# Design review of a nanobody against a Secundilactobacillus DUF2922 protein

The starting design was a 123-residue nanobody (VHH) modelled against a largely hydrophobic patch on a DUF2922 domain-containing protein from Secundilactobacillus. All structures and binding outcomes here are computational estimates, and none was measured.

Target sequence, possibly one domain of the protein: MKNEEKTVLQLRFKGTDDKVHTFSFPKAAAGLTTEIIADAMNAIATLGLFDRKGVTLYVSAVSGAYVKTTTQELYTV

Starting nanobody: DVQLVESGGGLVQPGGSLRLSCAASGFTLSTLLMGWFRQAPGKEREFIGAIIWVLGILFYAVSVKGRFTISRDNSKNTLYLQMNSLRPEDTAVYYCAAARRVYAVEERYFAYWGQGTLVTVSS

Predicted complex (target, then binder):
């Protein structure tokens, strides 16, 4: 029986379409402070790193959170 | 208080590969953006690519996309530039640079610079 735990940083932005978009960064550093996360989110928005069909998905920051997911495997064949 | 030291430059034949390293000391998570620039003789310094360090997000200049790859080693605070399919026009001094705030990927916004490492692509 294996237990697996994954932690990803999820950042939520409002795009030019006025919708909230959530993006996961599994390779983000652990233990980031509020100030560092805010600076990173502002960098994404400033550089316009994620566009799709004329919509900039990261115009303004909404929230950032570390999300832990625990998987307990109870049976395998 | 960040110090950057490049290494790995040298002479390589056209079509060859080379990996550059940039060791950072005094590095904290407050250093938000790290990247590579190059300057060929008689030309202005050119942006190559960068990483938003804490997120691991990479981006590249169009001129090198597909040929150059940036990577990092968080345990060593080291940034790498893997250069493949090298051409004579890639001959330049390659610089590592860092910024605490992001306004654009222009050299005037990067506060910390290494001394550079020379890459020569020649037959």

Residues are numbered sequentially along each chain, not by an antibody scheme.

CDR2 supplied most of the interface. Binder V54 formed a backbone-to-backbone hydrogen bond with target A29 and lay against target L32 and I36. Binder L55 sat among target L11, A40 and I44, binder I57 met target F25, I44 and F50, and binder F59 covered target L47 and L49. Around them, L32 in CDR1 touched target D39, V102 in CDR3 rested on target A43 and L47, and framework R72 hydrogen-bonded to the backbone of target K27.

Each mutant was built on and compared with the reference, meaning the best design up to that point.

## 1. L29F

L29F, in CDR1, scored below the starting design and was dropped. The leucine had only grazed target L32 and I36, and the mutant could not be placed reliably on the target. An aromatic ring may have crowded the interface edge or disturbed the loop, but there were no dependable contacts to check this against.

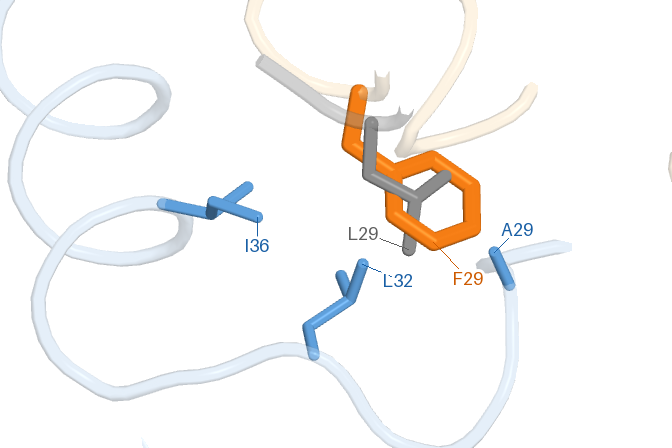
L29F beside target A29, L32 and I36, with the old side chain in gray, the new one in orange and target residues in blue. These views use one predicted model apiece and draw its polar contacts as dashes; the text counts only contacts that most of the models share.

## 2. L55F/V102A

Combining L55F in CDR2 with V102A in CDR3 reduced predicted binding, so the starting design remained the reference. Binder L55 had contacted target L11, A40 and I44, and binder V102 had contacted target A43 and L47. The mutant gave no trustworthy complex. Added bulk at one site or lost hydrophobic surface at the other could have been responsible.

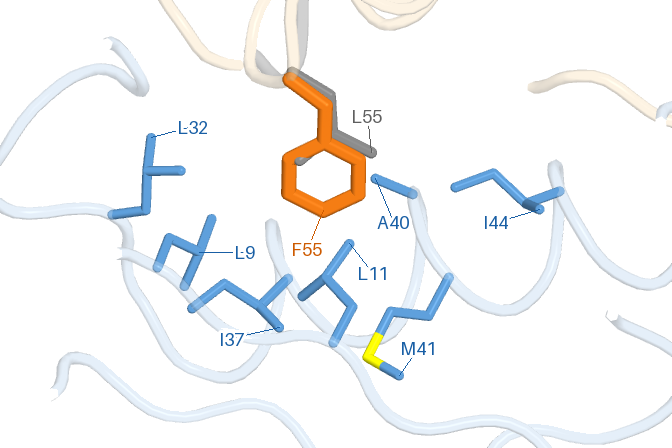
L55F among target L9, L11, L32, A40, M41 and I44.

## 3. I57L

The CDR2 substitution I57L improved predicted binding and became part of the reference. Leucine kept the isoleucine's contacts with target F25, I44 and F50 and also reached target F23. The two side chains are the same size, so moving the branch point away from the backbone probably gave an easier fit against this aromatic cluster.

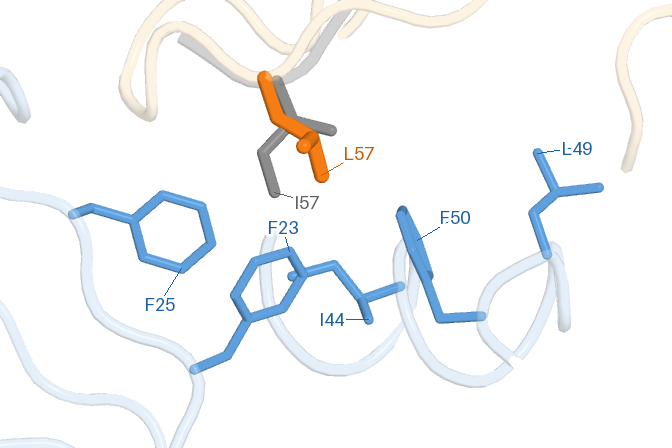
I57L with target F23, F25, I44, L49 and F50.

## 4. L55F

L55F alone scored far below the I57L reference and was rejected. Leucine had nestled against target L11, F25, A40 and I44, between the strands and the helix. Phenylalanine retained these and added target L9, L32 and M41. Nearby, binder I52 gained target I44 while binder L57 lost target F23. The ring probably overfilled the pocket and shifted CDR2, so that touching more residues did not mean fitting better.

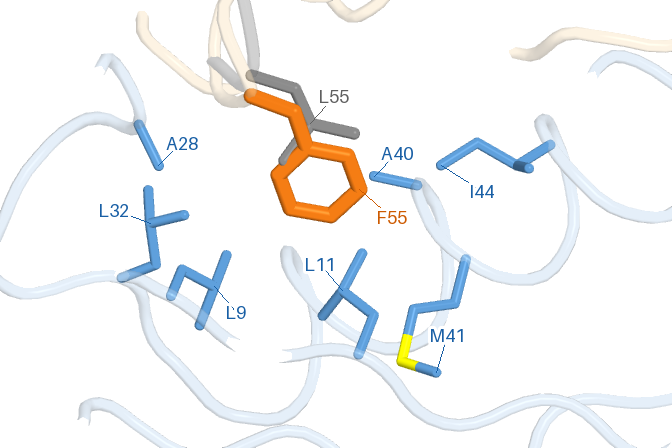
L55F surrounded by target L9, L11, A28, L32, A40, M41 and I44.

## 5. V102F/A104S

Predicted binding was essentially unchanged by the CDR3 pair V102F/A104S, which was not carried forward. Binder F102 kept the valine's contacts with target A43 and L47 and extended to target T46. Binder A104 had brushed target L47, whereas serine made no consistent contact. Position 102 appeared to have room for a larger hydrophobic group, although opposing effects of the two substitutions could have cancelled.

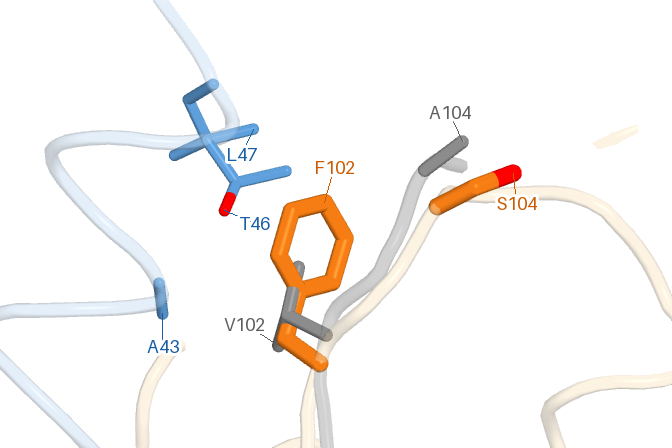
V102F/A104S next to target A43, T46 and L47.

## 6. L57M

L57M scored about level with the reference, and leucine was retained. Methionine held on to target F25 and I44 but lost target F23 and F50, while binder R72 regained its hydrogen bond to the target K27 backbone. That bond may have compensated, or a flexible chain may serve as well as leucine here. Contact with target F23 did not appear essential.

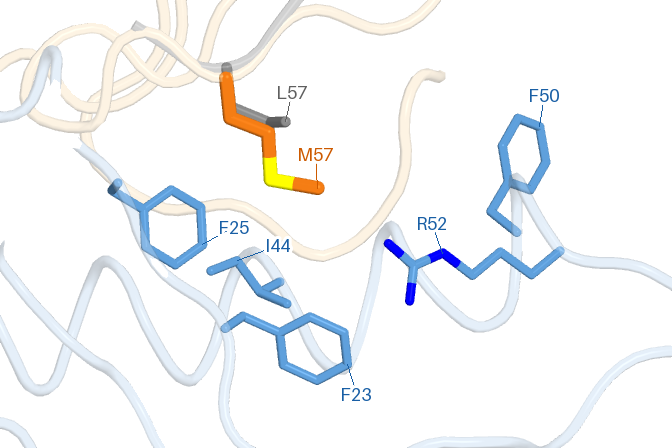
L57M with target F23, F25, I44, F50 and R52.

## 7. V54F

The CDR2 mutant V54F was predicted to bind far more weakly and was set aside. Phenylalanine preserved the backbone hydrogen bond to target A29 and the packing against target L32 and I36, and it reached target A40. However, binder L55 lost target L11 and A40, and target L47 exchanged binder V102 for binder V105. The ring seems to have intruded on its neighbor's space, unseating binder L55.

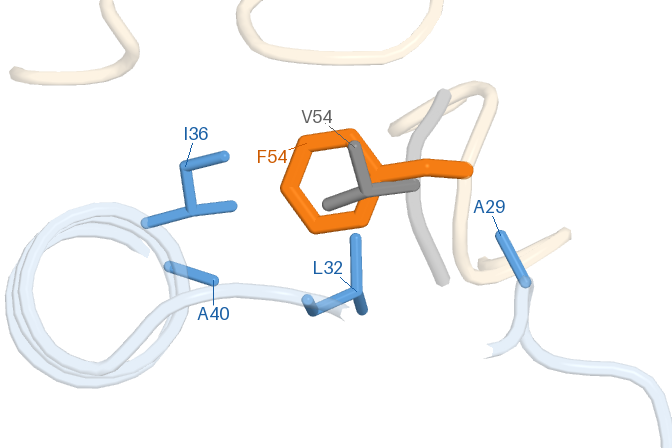
V54F beside target A29, L32, I36 and A40.

## 8. F59V

F59V, also in CDR2, was computed to be unfavorable, and the reference stood. Phenylalanine had spanned target L47 and L49, where the helix gives way to a loop, but valine reached only target L49. The shorter side chain presumably left part of this hydrophobic surface uncovered.

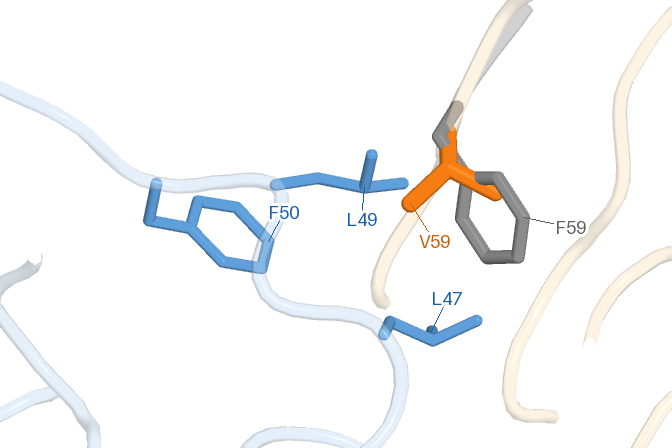
F59V facing target L47, L49 and F50.

## 9. L32W

With L32W in CDR1, the nanobody was less likely to bind, by the model, so leucine stayed. Binder L32 had lain against target D39 and A40, while tryptophan found no lasting contact. Binder T31 picked up target D39 and binder F59 gained target F50, but binder V54 lost target I36. The indole may have been too large to settle against this part of the helix.

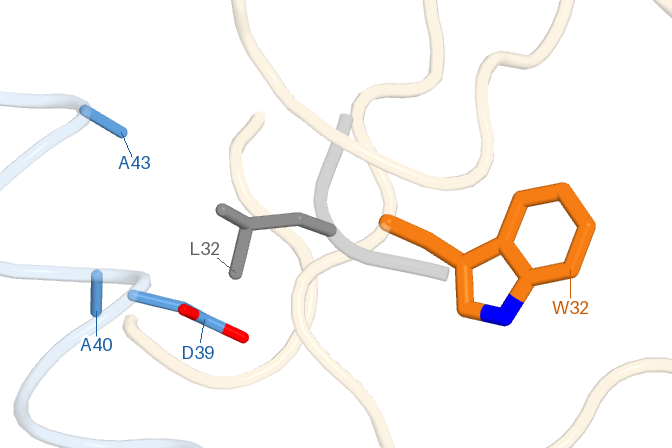
Binder L32W near target D39, A40 and A43.

## 10. A104G/F110Y

The CDR3 pair A104G/F110Y scored above the reference, and both substitutions were carried forward with I57L. Glycine, like alanine, only skimmed target L47, and neither residue at binder position 110 engaged the target consistently. Elsewhere, binder F59 gained target F50 and binder R72 recovered its bond to the target K27 backbone. An indirect effect on loop shape is plausible, but neither substitution could be credited separately.

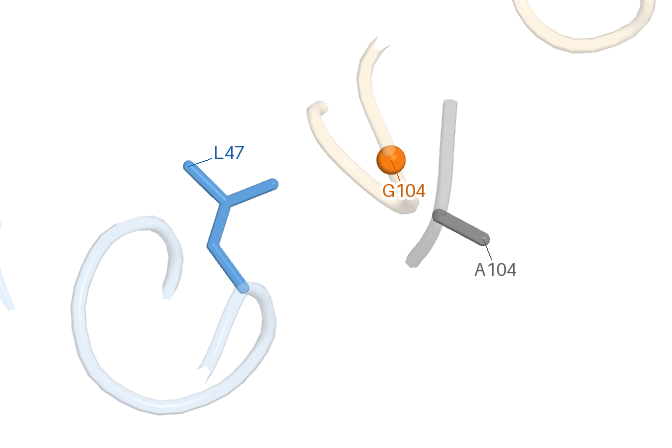
A104G alongside target L47.

## 11. V54M

V54M greatly reduced predicted binding relative to the new reference and was discarded. The backbone hydrogen bond to target A29 and the contact with target L32 survived, but packing on target I36 disappeared, and binder L32 came away from target D39. With both a rigid ring and a flexible chain disfavored, this site seemed to need the compactness of valine.

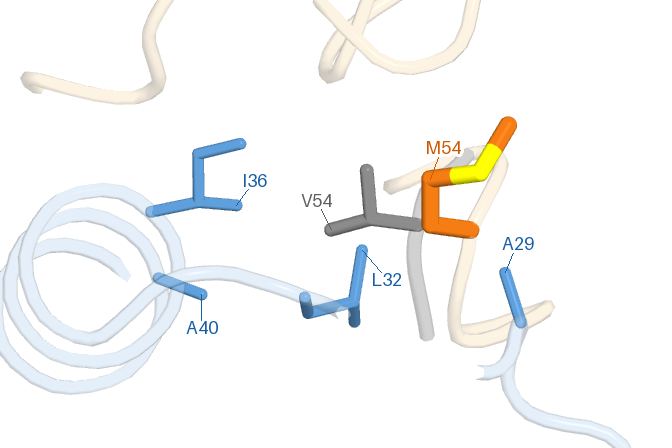
V54M with target A29, L32, I36 and A40.

## 12. L55F

On the I57L/A104G/F110Y reference, L55F was computed to be strongly unfavorable and was again rejected. Leucine had packed against target L11, F25, A40 and I44, whereas this mutant had no reliable binding geometry. The altered CDR3 had apparently made the pocket no more accommodating to a ring.

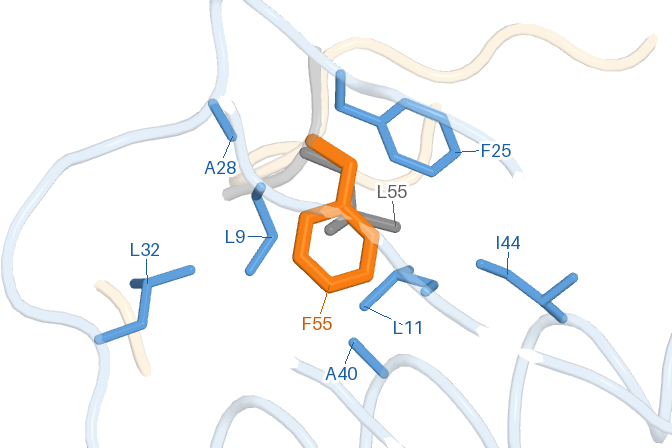
L55F among target L9, L11, F25, A28, L32, A40 and I44.

## 13. L55I

L55I scored far below the reference and was not kept. Isoleucine still touched target F25, A40 and I44 and added target A28, but it no longer reached target L11. Since size and hydrophobicity hardly changed, shape was the likely cause: leucine's forked tip may extend toward the strand in a way that β-branched isoleucine cannot match.

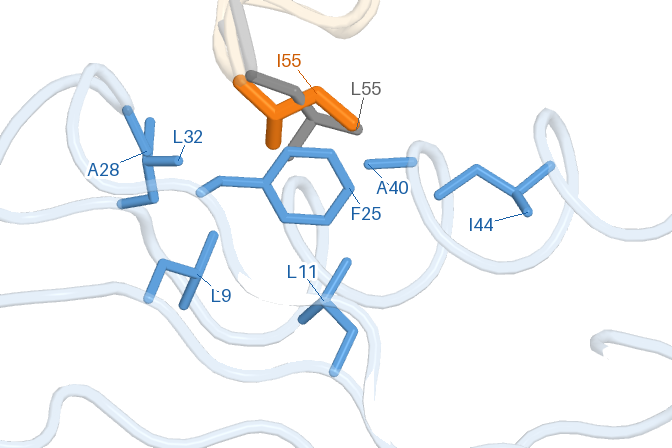
L55I among target L9, L11, F25, A28, L32, A40 and I44.

## 14. V105L

The CDR3 mutant V105L was predicted to bind more tightly and became the reference. Valine had made only glancing contact with target L47, whereas leucine packed against it. The extra carbon probably closed a gap, helping binder F59 and V102 bury this hydrophobic residue without displacing other contacts.

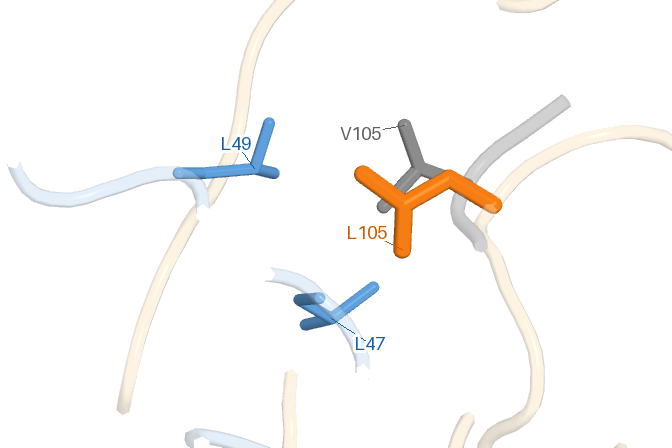
V105L next to target L47 and L49.

## 15. L32D/L55I

Predicted binding fell sharply with L32D/L55I, and neither substitution was retained. Aspartate lost the leucine's contact with target D39, possibly through like-charge repulsion, and binder T31 moved against target D39 and A40. Binder I55 again missed target L11. Because L55I had been very costly alone, the aspartate's share of the loss remained uncertain.

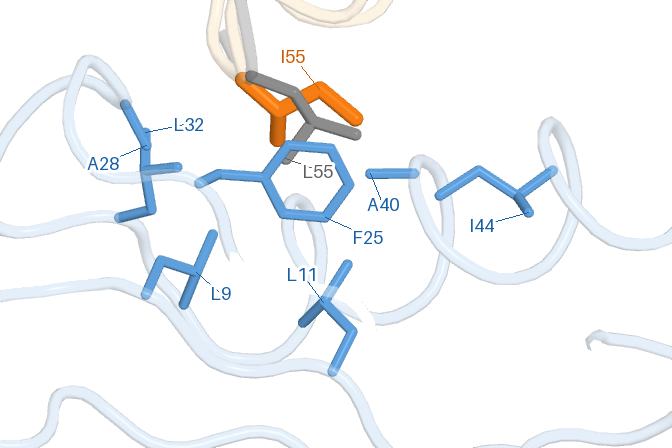
L55I with target L9, L11, F25, A28, L32, A40 and I44.

## 16. L55G/L57I

L55G/L57I made the nanobody far less likely to bind, by the model, and left the reference in place. Together the leucines had covered target L11, F23, F25, A40, I44 and F50, and without them no convincing complex emerged. Glycine presumably emptied the pocket and loosened CDR2, while L57I reversed an earlier favorable change.

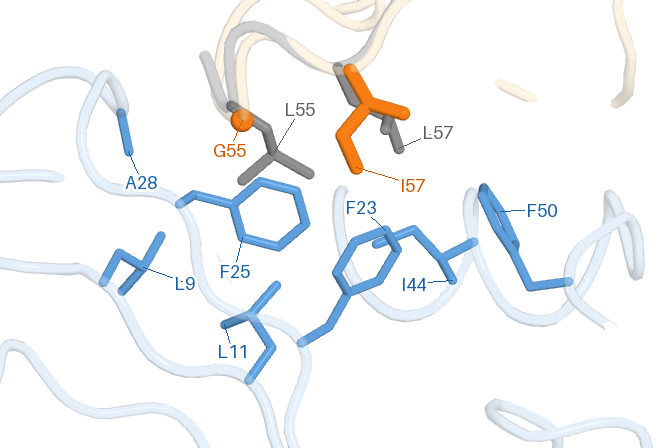
L55G/L57I overlaid on the earlier design's pose, with target L9, L11, F23, F25, A28, I44 and F50.

## 17. R101K

R101K, in CDR3, was computed to be roughly neutral, and arginine stayed in the reference. Both side chains formed a salt bridge with target D39. Either positive group seemed adequate here, although this exchange did not test how much the salt bridge itself contributed.

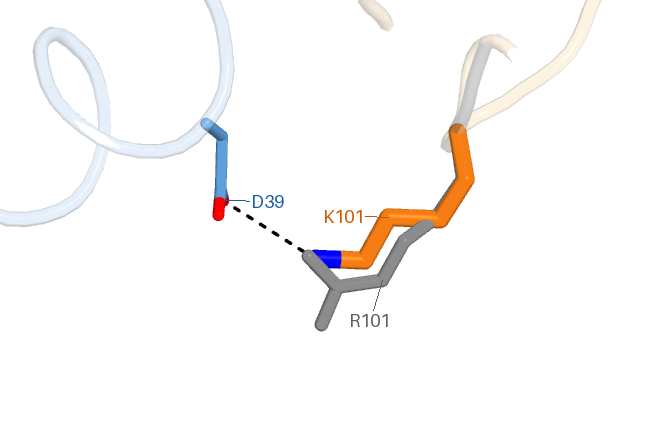
R101K opposite target D39.

## 18. V102Q

The V102Q mutant was predicted to bind much more weakly and was dropped. Valine had rested on target A43 and L47, but glutamine made no stable contact. Binder Y103 took over target A43, binder T31 met target I36, and binder L32 lost target D39. Since phenylalanine had been tolerated here alongside A104S, the likelier problem was a polar amide facing a nonpolar surface, more than added size.

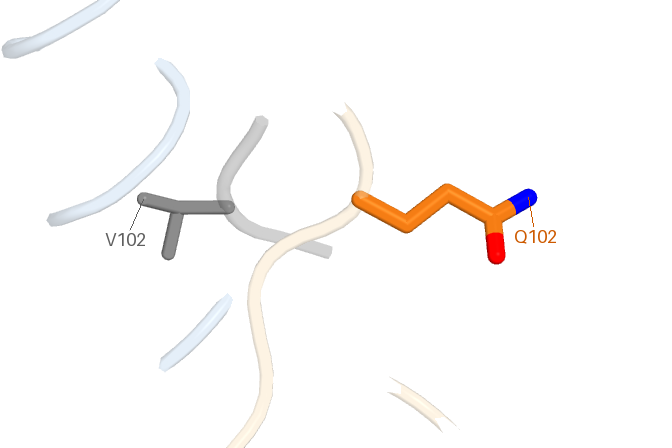
V102Q, with the previous binder superimposed on the new pose.

## 19. L55H

L55H scored far below the reference and was not adopted. Leucine had fitted among target L11, F25, A40 and I44, while the histidine mutant could not be positioned with confidence. A flat, polar imidazole probably matched neither the shape nor the chemistry of this pocket.

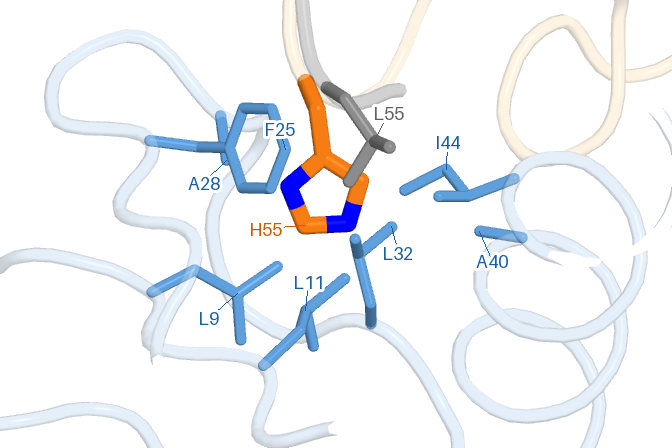
L55H overlaid on the earlier design's pose, with target L9, L11, F25, A28, L32, A40 and I44.

## The resulting design

The best design was mutant 14, carrying I57L/A104G/V105L/F110Y. It scored far above the starting design, and its interface was predicted with confidence.

Final sequence: DVQLVESGGGLVQPGGSLRLSCAASGFTLSTLLMGWFRQAPGKEREFIGAIIWVLGLLFYAVSVKGRFTISRDNSKNTLYLQMNSLRPEDTAVYYCAAARRVYGLEERYYAYWGQGTLVTVSS

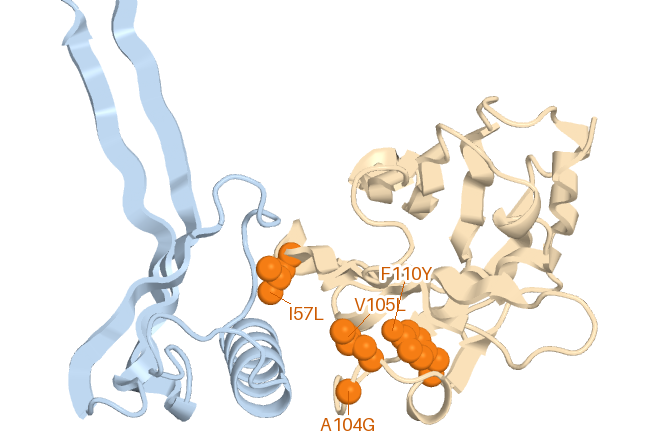
The whole final complex, with the target in pale blue, the binder in pale orange and side chains that differ from the start as orange spheres.

## What this target wants from a binder

The predictions favored a closely fitted hydrophobic CDR2. Binder position 55 needed leucine for the pocket lined by target L11, F25, A40 and I44. Position 54 did best with a compact valine against target L32 and I36, its backbone bonded to target A29. Position 57 preferred leucine to isoleucine beside target F25, with methionine about as good, and position 59 preferred phenylalanine to valine across target L47 and L49.

In CDR3, the predictions favored nonpolar cover for target A43 and L47, from a hydrophobic residue at binder position 102 and leucine at 105. Binder G104 and Y110 helped as a pair. At the rim, arginine or lysine at binder position 101 paired with target D39, leucine was the best residue tried at binder position 32, and the bond from binder R72 to target K27 came and went.

The changes to avoid, by the model, were extra bulk at binder position 54, any of the tested replacements at 55, a polar residue such as glutamine at 102, and large aromatic rings at 29 or 32. Added reach helped where it appeared to close a gap, but not where the fit was already snug.